The target was a cupin domain protein from the Bacteroidota/Chlorobiota group.

Target sequence: MDTIQEKILPKLLLLDKKDQHKVLRVTGEAGMSMPEHISTKEAVVIIQEGEATFEIDHKNYNLKKDDVFIIPAGAKHKLDIQSNFQAVVIMDIDSQIEFIN

Starting nanobody, numbered sequentially along the chain: EVQLVESGGGLVQPGGSLRLSCAASGFSISEDQLAWYRQAPGKGRELVAGIFTDELIIYADSVKGRFTISRDNAKNTLYLQMNSLRPEDTAVYYCAASVYNERTGKWTGHWGQGTLVTVSS

Co-folded model of the target and the binder:
Amino acid sequence: MDTIQEKILPKLLLLDKKDQHKVLRVTGEAGMSMPEHISTKEAVVIIQEGEATFEIDHKNYNLKKDDVFIIPAGAKHKLDIQSNFQAVVIMDIDSQIEFIN
Amino acid sequence: EVQLVESGGGLVQPGGSLRLSCAASGFSISEDQLAWYRQAPGKGRELVAGIFTDELIIYADSVKGRFTISRDNAKNTLYLQMNSLRPEDTAVYYCAASVYNERTGKWTGHWGQGTLVTVSS
């Protein structure tokens, strides 16, 4: 631990969207995070590379390459990236990401 | 070199408006993630609004409907329009970007110096 770590958002890239679904790619490195937020509909998360810690509904999950996880609609969660990270997130076309202060 | 410079802060009455600007240099804002954060006295830094694409903009619940994040790619500038300001919006506001350095293969985080917004009667 060399310095005070600054928390910066990972990159979110829209890969595709069609009538019912949109697909995002999340990329980043250790120290990046998404603060507590919800998606208004279910989100399917597929970890392609690296590791991250998710806190979802007061439970901690360490997710890594090849893990697949569903975030329930409205569930409060936060993401902390632990290593070089890539994930795909599949969401309903009408789903919105809303941050909690 | 990457630089972010905030401006537009000041003292404003409750219900008032301010527009914050973040001038960027050393990278193009059209391709990178940009966000506004704030830090109230004695509190941690929190996300206010983020722009990932023109189709994916996110807001903290506490500012949704009152604040609008936008960017002007021609001016390489990020904006935060703050309306209906409340005393709890008092904070130093920071612009931040995640930039990928192809030489090192690493992401780097960059912060501006901050601009103070005070909402008080």

All structures were computer models, and effects on binding were predicted from them rather than measured.

The first round tested W107F in the binder's CDR3, and the modelled interaction stayed about the same. Trp107 had rested against Lys11, Gly28, Glu29 and Met32 of the target. The smaller phenyl ring covered much the same patch, exchanging Gly28 for Thr27. The starting design remained the reference, the best design so far.

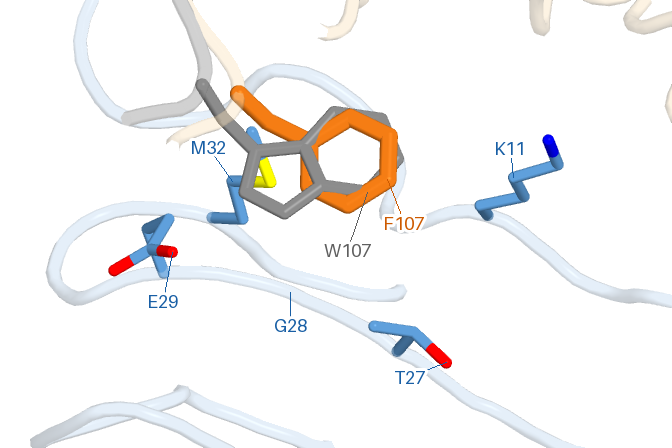
W107F, with the old side chain in gray, the new one in orange and target Lys11, Thr27, Gly28, Glu29 and Met32 in blue. In every panel, a dashed line is a polar contact in that particular model; only those that persist from model to model count as bonds in the text.

L56F, in CDR2, also left the predicted interaction essentially unchanged. Leucine had touched target Leu12, and phenylalanine extended this hydrophobic contact to Leu24 and Ile97. However, the backbone of binder Leu47 lost its hydrogen bond to target Asn101, perhaps offsetting the gain. Leucine was kept.

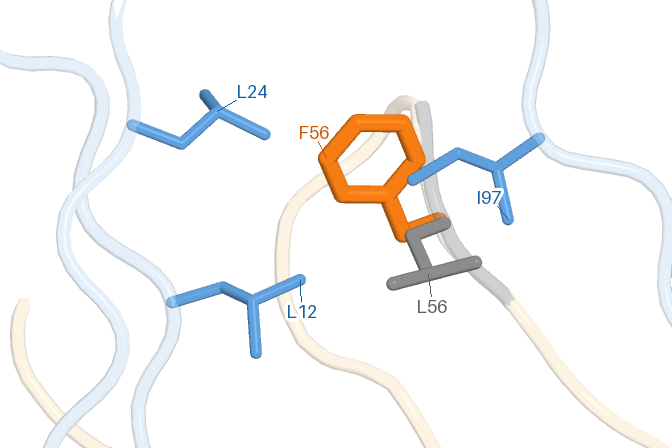
L56F near target Leu12, Leu24 and Ile97, with the old binder superimposed on the new pose.

With S98D in CDR3, the modelled interaction became weaker. Ser98 had hydrogen-bonded to the backbone of target Leu9. Aspartate is charged and normally cannot donate a side-chain hydrogen bond, so it may have suited that site poorly, but the variant could not be placed reliably enough to tell. It was discarded.

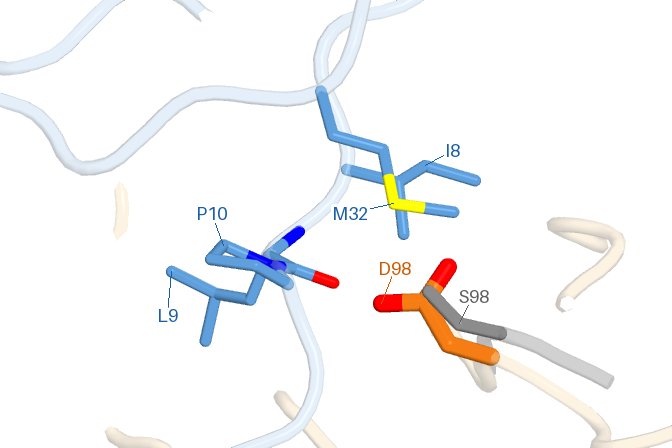
S98D overlaid on the earlier pose, beside target Ile8, Leu9, Pro10 and Met32.

Round four, Y59D in CDR2, made little difference to predicted binding. Both residues only grazed target Phe99, which suggested that the ring contributed little. The backbone hydrogen bond from binder Leu47 to target Asn101 disappeared, and the mutation was not retained.

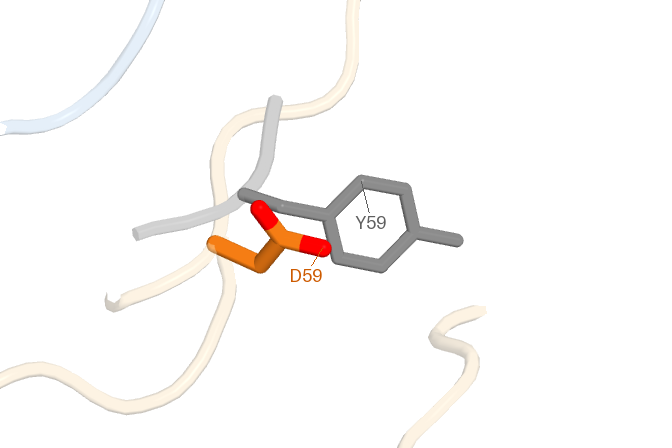
Y59D, with no target residue near enough to be drawn.

The CDR2 mutation E55W neither strengthened nor weakened the computed interaction appreciably. Glutamate's salt bridge with target Lys17 gave way to tryptophan packing against Leu14 and Leu24, while binder Arg45 reached target Ile4. A charge pair seemed to have been traded for nonpolar contact of similar worth, and Glu55 stayed.

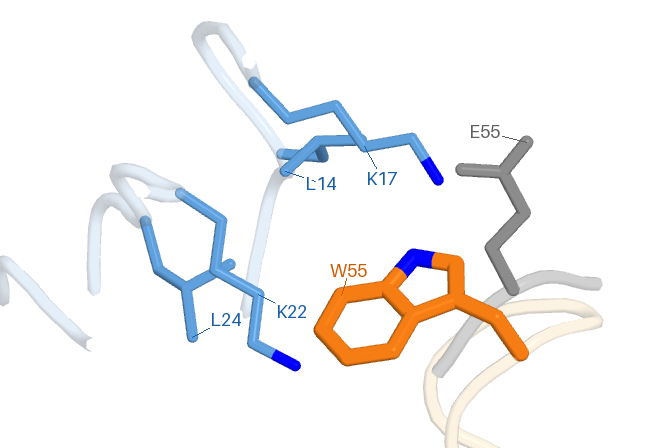
E55W among target Leu14, Lys17, Lys22 and Leu24.

In round six, I58M in CDR2 made the modelled interaction stronger. Methionine preserved isoleucine's contacts with target Ile97 and Phe99 and also reached Met34. Its longer, unbranched side chain probably fitted more readily among these hydrophobic strand residues. Binder Glu55 also settled against target Leu14, and the design carrying I58M became the reference.

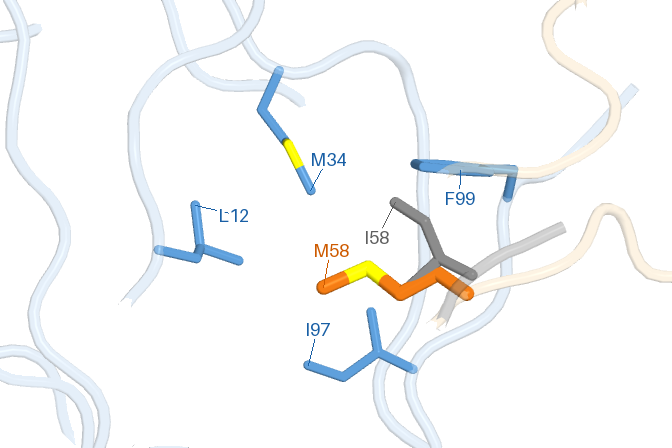
I58M beside target Leu12, Met34, Ile97 and Phe99.

G109N, in CDR3, weakened the predicted interaction. Glycine had only brushed target Ile8, whereas asparagine hydrogen-bonded to Glu29. The binder shifted, and although contacts formed elsewhere, its Gln33 lost a hydrogen bond to the backbone of target Pro10 and its Leu47 left target Phe99. The rearrangement may have cost more than it supplied, and glycine was kept.

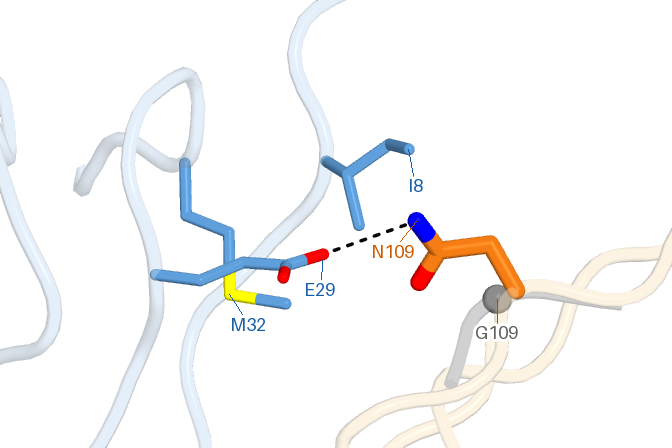
G109N near target Ile8, Glu29 and Met32, with the old binder superimposed on the new pose.

E55W was then tested alongside Met58, and the modelled interaction grew weaker. Glu55 already lay against target Leu14, and tryptophan added Leu24. Among other changes, binder Gln33 lost its hydrogen bonds to the backbone of target Leu9 and Pro10, and binder Leu47 parted from target Phe99. These losses might explain why a previously neutral mutation was now rejected.

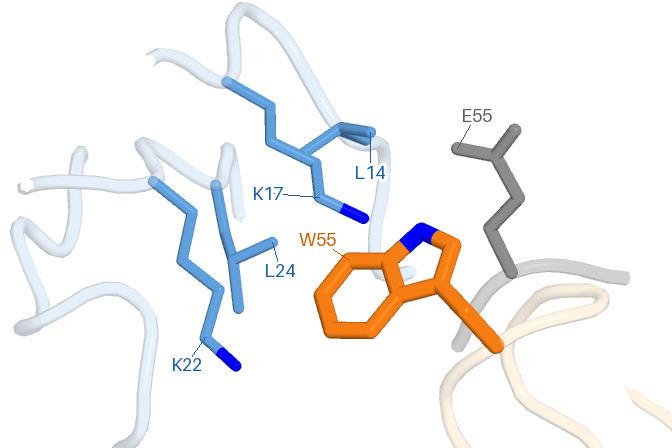
E55W with target Leu14, Lys17, Lys22 and Leu24.

Round nine introduced F52Y in CDR2, giving a far weaker computed interaction. Phe52 had nestled among target Leu9, Leu12 and Met34, of which tyrosine retained only Leu12. The added hydroxyl was probably hard to accommodate in this nonpolar cluster, since burying it requires both room and a hydrogen-bond partner. The reference kept phenylalanine.

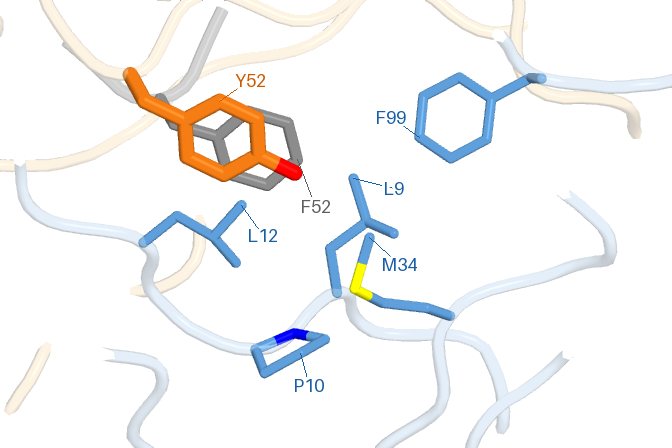
F52Y among target Leu9, Pro10, Leu12, Met34 and Phe99.

After G109F, the predicted interaction was about as strong as before. Where glycine had scarcely met the target, the ring lay against Ile8, Glu29 and Met32. The binder moved, however, and its Gln33 lost the hydrogen bonds to the backbone of target Leu9 and Pro10. Gains and losses apparently balanced, and the mutation was set aside.

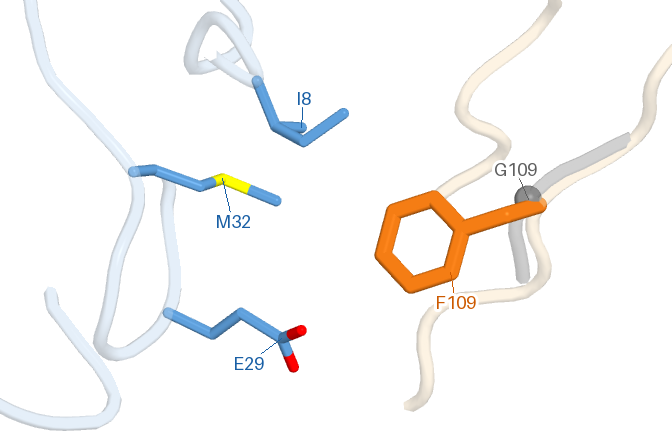
G109F near target Ile8, Glu29 and Met32, with the old binder overlaid on the new pose.

V99R in CDR3 had no clear effect on modelled binding. Neither side chain made a lasting contact, so the new charge had no evident partner on the target. Binder Gln33 switched its hydrogen bond from the backbone of target Leu9 to that of Leu12, and binder Ser98 lost its own bond to Leu9. Valine remained.

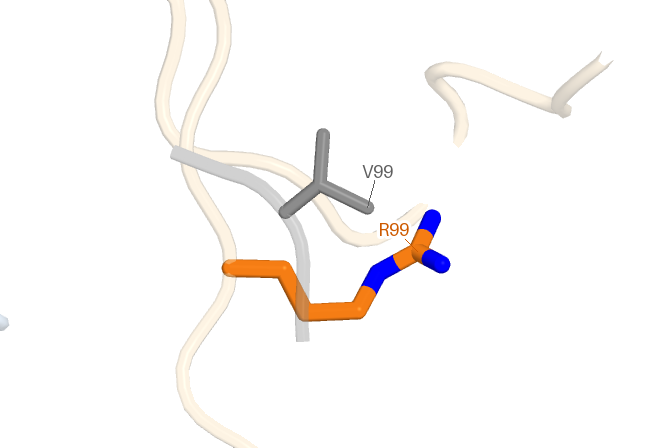
V99R, with the old binder overlaid on the new pose and no target residue close enough to draw.

Round twelve applied S98D to the Met58 reference, and the computed interaction weakened. Aspartate still touched target Ile8, as serine had, but the hydrogen bond to the Leu9 backbone was gone. This suggested that the position favored a neutral hydrogen-bond donor over a negative charge. The reference was unchanged.

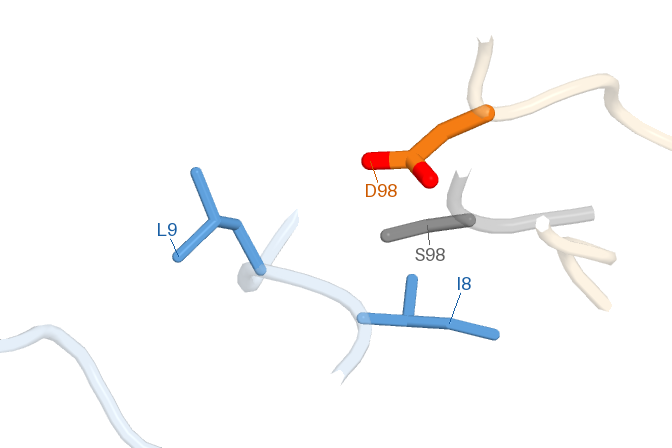
S98D beside target Ile8 and Leu9.

At the same position, S98N made the modelled interaction far stronger. Asparagine kept the hydrogen bond to the backbone of target Leu9, added one to that of Ile8, and packed against Lys7 and Met32 as well as Ile8. Binder Tyr37 and Ala96 also closed on target Ile8. Asparagine resembles aspartate in size, so its neutral amide, able both to donate and to accept hydrogen bonds, was the likely advantage. S98N joined I58M in the reference.

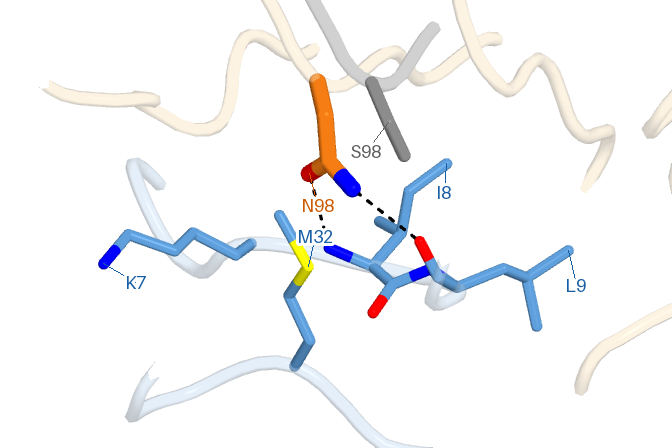
S98N with target Lys7, Ile8, Leu9 and Met32.

On this reference, W107F left the predicted interaction far weaker. Phenylalanine preserved the packing against target Glu29 and Met32 and the backbone hydrogen bond to Glu29, and added Lys11, Thr27 and Gly28, so local contacts did not explain the result. Binder Gln33 lost its packing against target Leu9 and Pro10, hinting at an indirect effect. Tryptophan was retained.

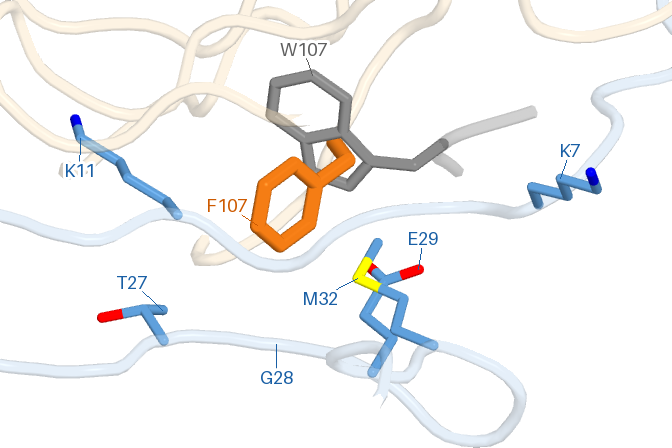
W107F among target Lys7, Lys11, Thr27, Gly28, Glu29 and Met32.

Q33Y, in CDR1, greatly weakened the modelled interaction. Glutamine had hydrogen-bonded to the backbone of target Leu9 and lain along Leu9, Pro10 and Lys11. Tyrosine merely touched Leu9, and the binder shifted, with its Tyr37 leaving target Ile8. The rigid ring probably could not follow this loop as the slender amide had, and the mutation was dropped.

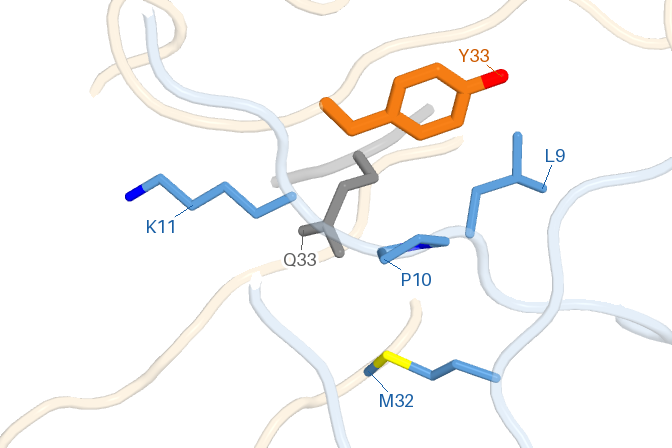
Q33Y beside target Leu9, Pro10, Lys11 and Met32.

Round sixteen repeated G109N with Asn98 present, and the computed interaction became much weaker. Glycine had skimmed the target loop from Ile4 to Lys7. Asparagine pressed against target Ile8, while binder Ala96 lost contact with that residue and binder Ser62 lost its hydrogen bond to target Asn101. Crowding may have outweighed gains elsewhere, including a restored salt bridge between binder Glu55 and target Lys17. Glycine stayed.

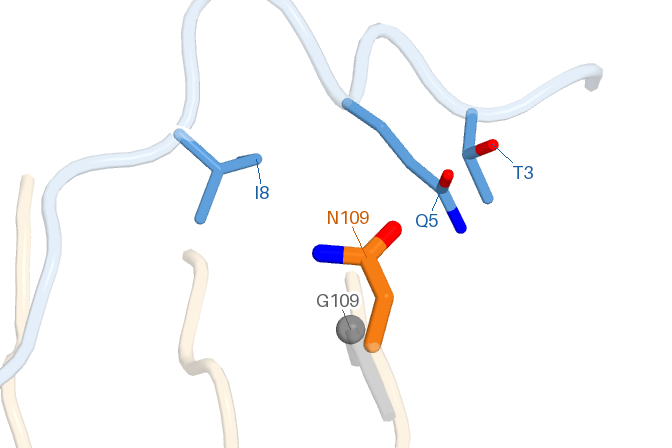
G109N near target Thr3, Gln5 and Ile8, with the old binder superimposed on the new pose.

With Y100R in CDR3, predicted binding held steady. Neither tyrosine nor arginine engaged the target consistently, which probably explained why the change in charge mattered so little. It was not carried forward.

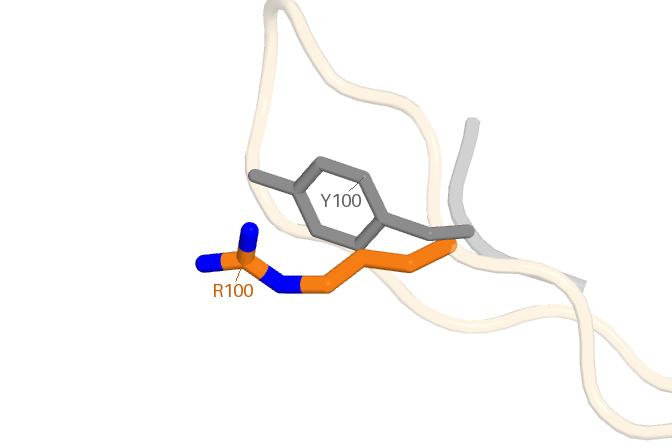
Y100R, with no target residue within drawing range.

L34V in CDR1 left the modelled interaction at a similar strength. Leucine had made only glancing contact with target Ile8 and Leu9, and the shorter valine with Ile8 alone, so there seemed little packing to lose. Leucine was kept.

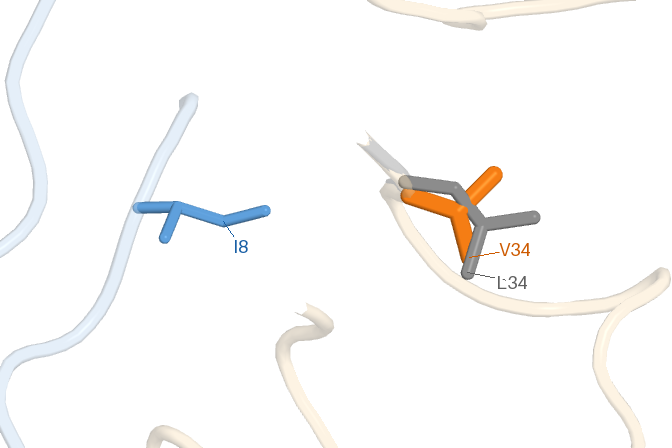
L34V beside target Ile8.

The best design overall combined I58M and S98N. Its interface was modelled with confidence, and its predicted interaction was far stronger than that of the starting nanobody.

Final sequence: EVQLVESGGGLVQPGGSLRLSCAASGFSISEDQLAWYRQAPGKGRELVAGIFTDELIMYADSVKGRFTISRDNAKNTLYLQMNSLRPEDTAVYYCAANVYNERTGKWTGHWGQGTLVTVSS

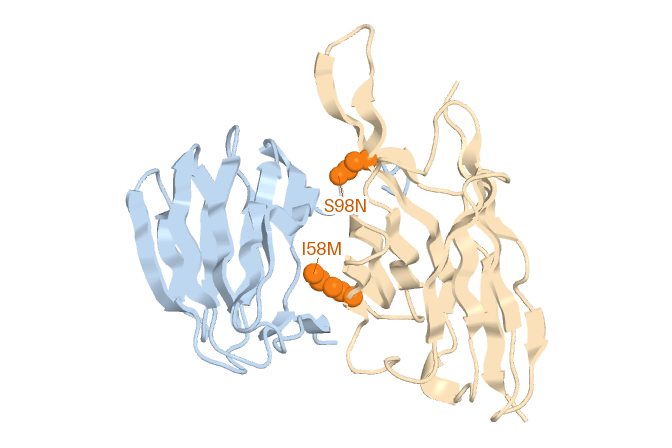
The final complex, with the target in pale blue, the binder in pale orange and the I58M and S98N side chains as orange spheres.

Taken together, the predictions favored a binder that met the backbone of the target's Lys7 to Pro10 loop with neutral amides, Asn98 and Gln33, while its Tyr37, Ala96 and Trp111 surrounded target Ile8. The hydrophobic strand surface formed by target Leu12, Met34, Ile97 and Phe99 was best served by a nonpolar ring at binder position 52 and a flexible methionine at 58. Once Asn98 was present, tryptophan was preferred at 107, against target Glu29 and Met32, and glycine at 109. Binder Tyr59, Asp61, Ser62 and Lys64 made polar contacts along the target's Gln96 to Asn101 segment, although only Tyr59 among these was varied.

The predictions disfavored a negative charge at 98, tyrosine at 33 or 52, asparagine at 109 and, alongside Met58, tryptophan at 55. Mutations of side chains with little target contact, at 34, 59, 99 and 100, brought no computed benefit. Nor did extra aromatic packing at 55, 56 or 109, which in each case came with the loss of an existing polar contact.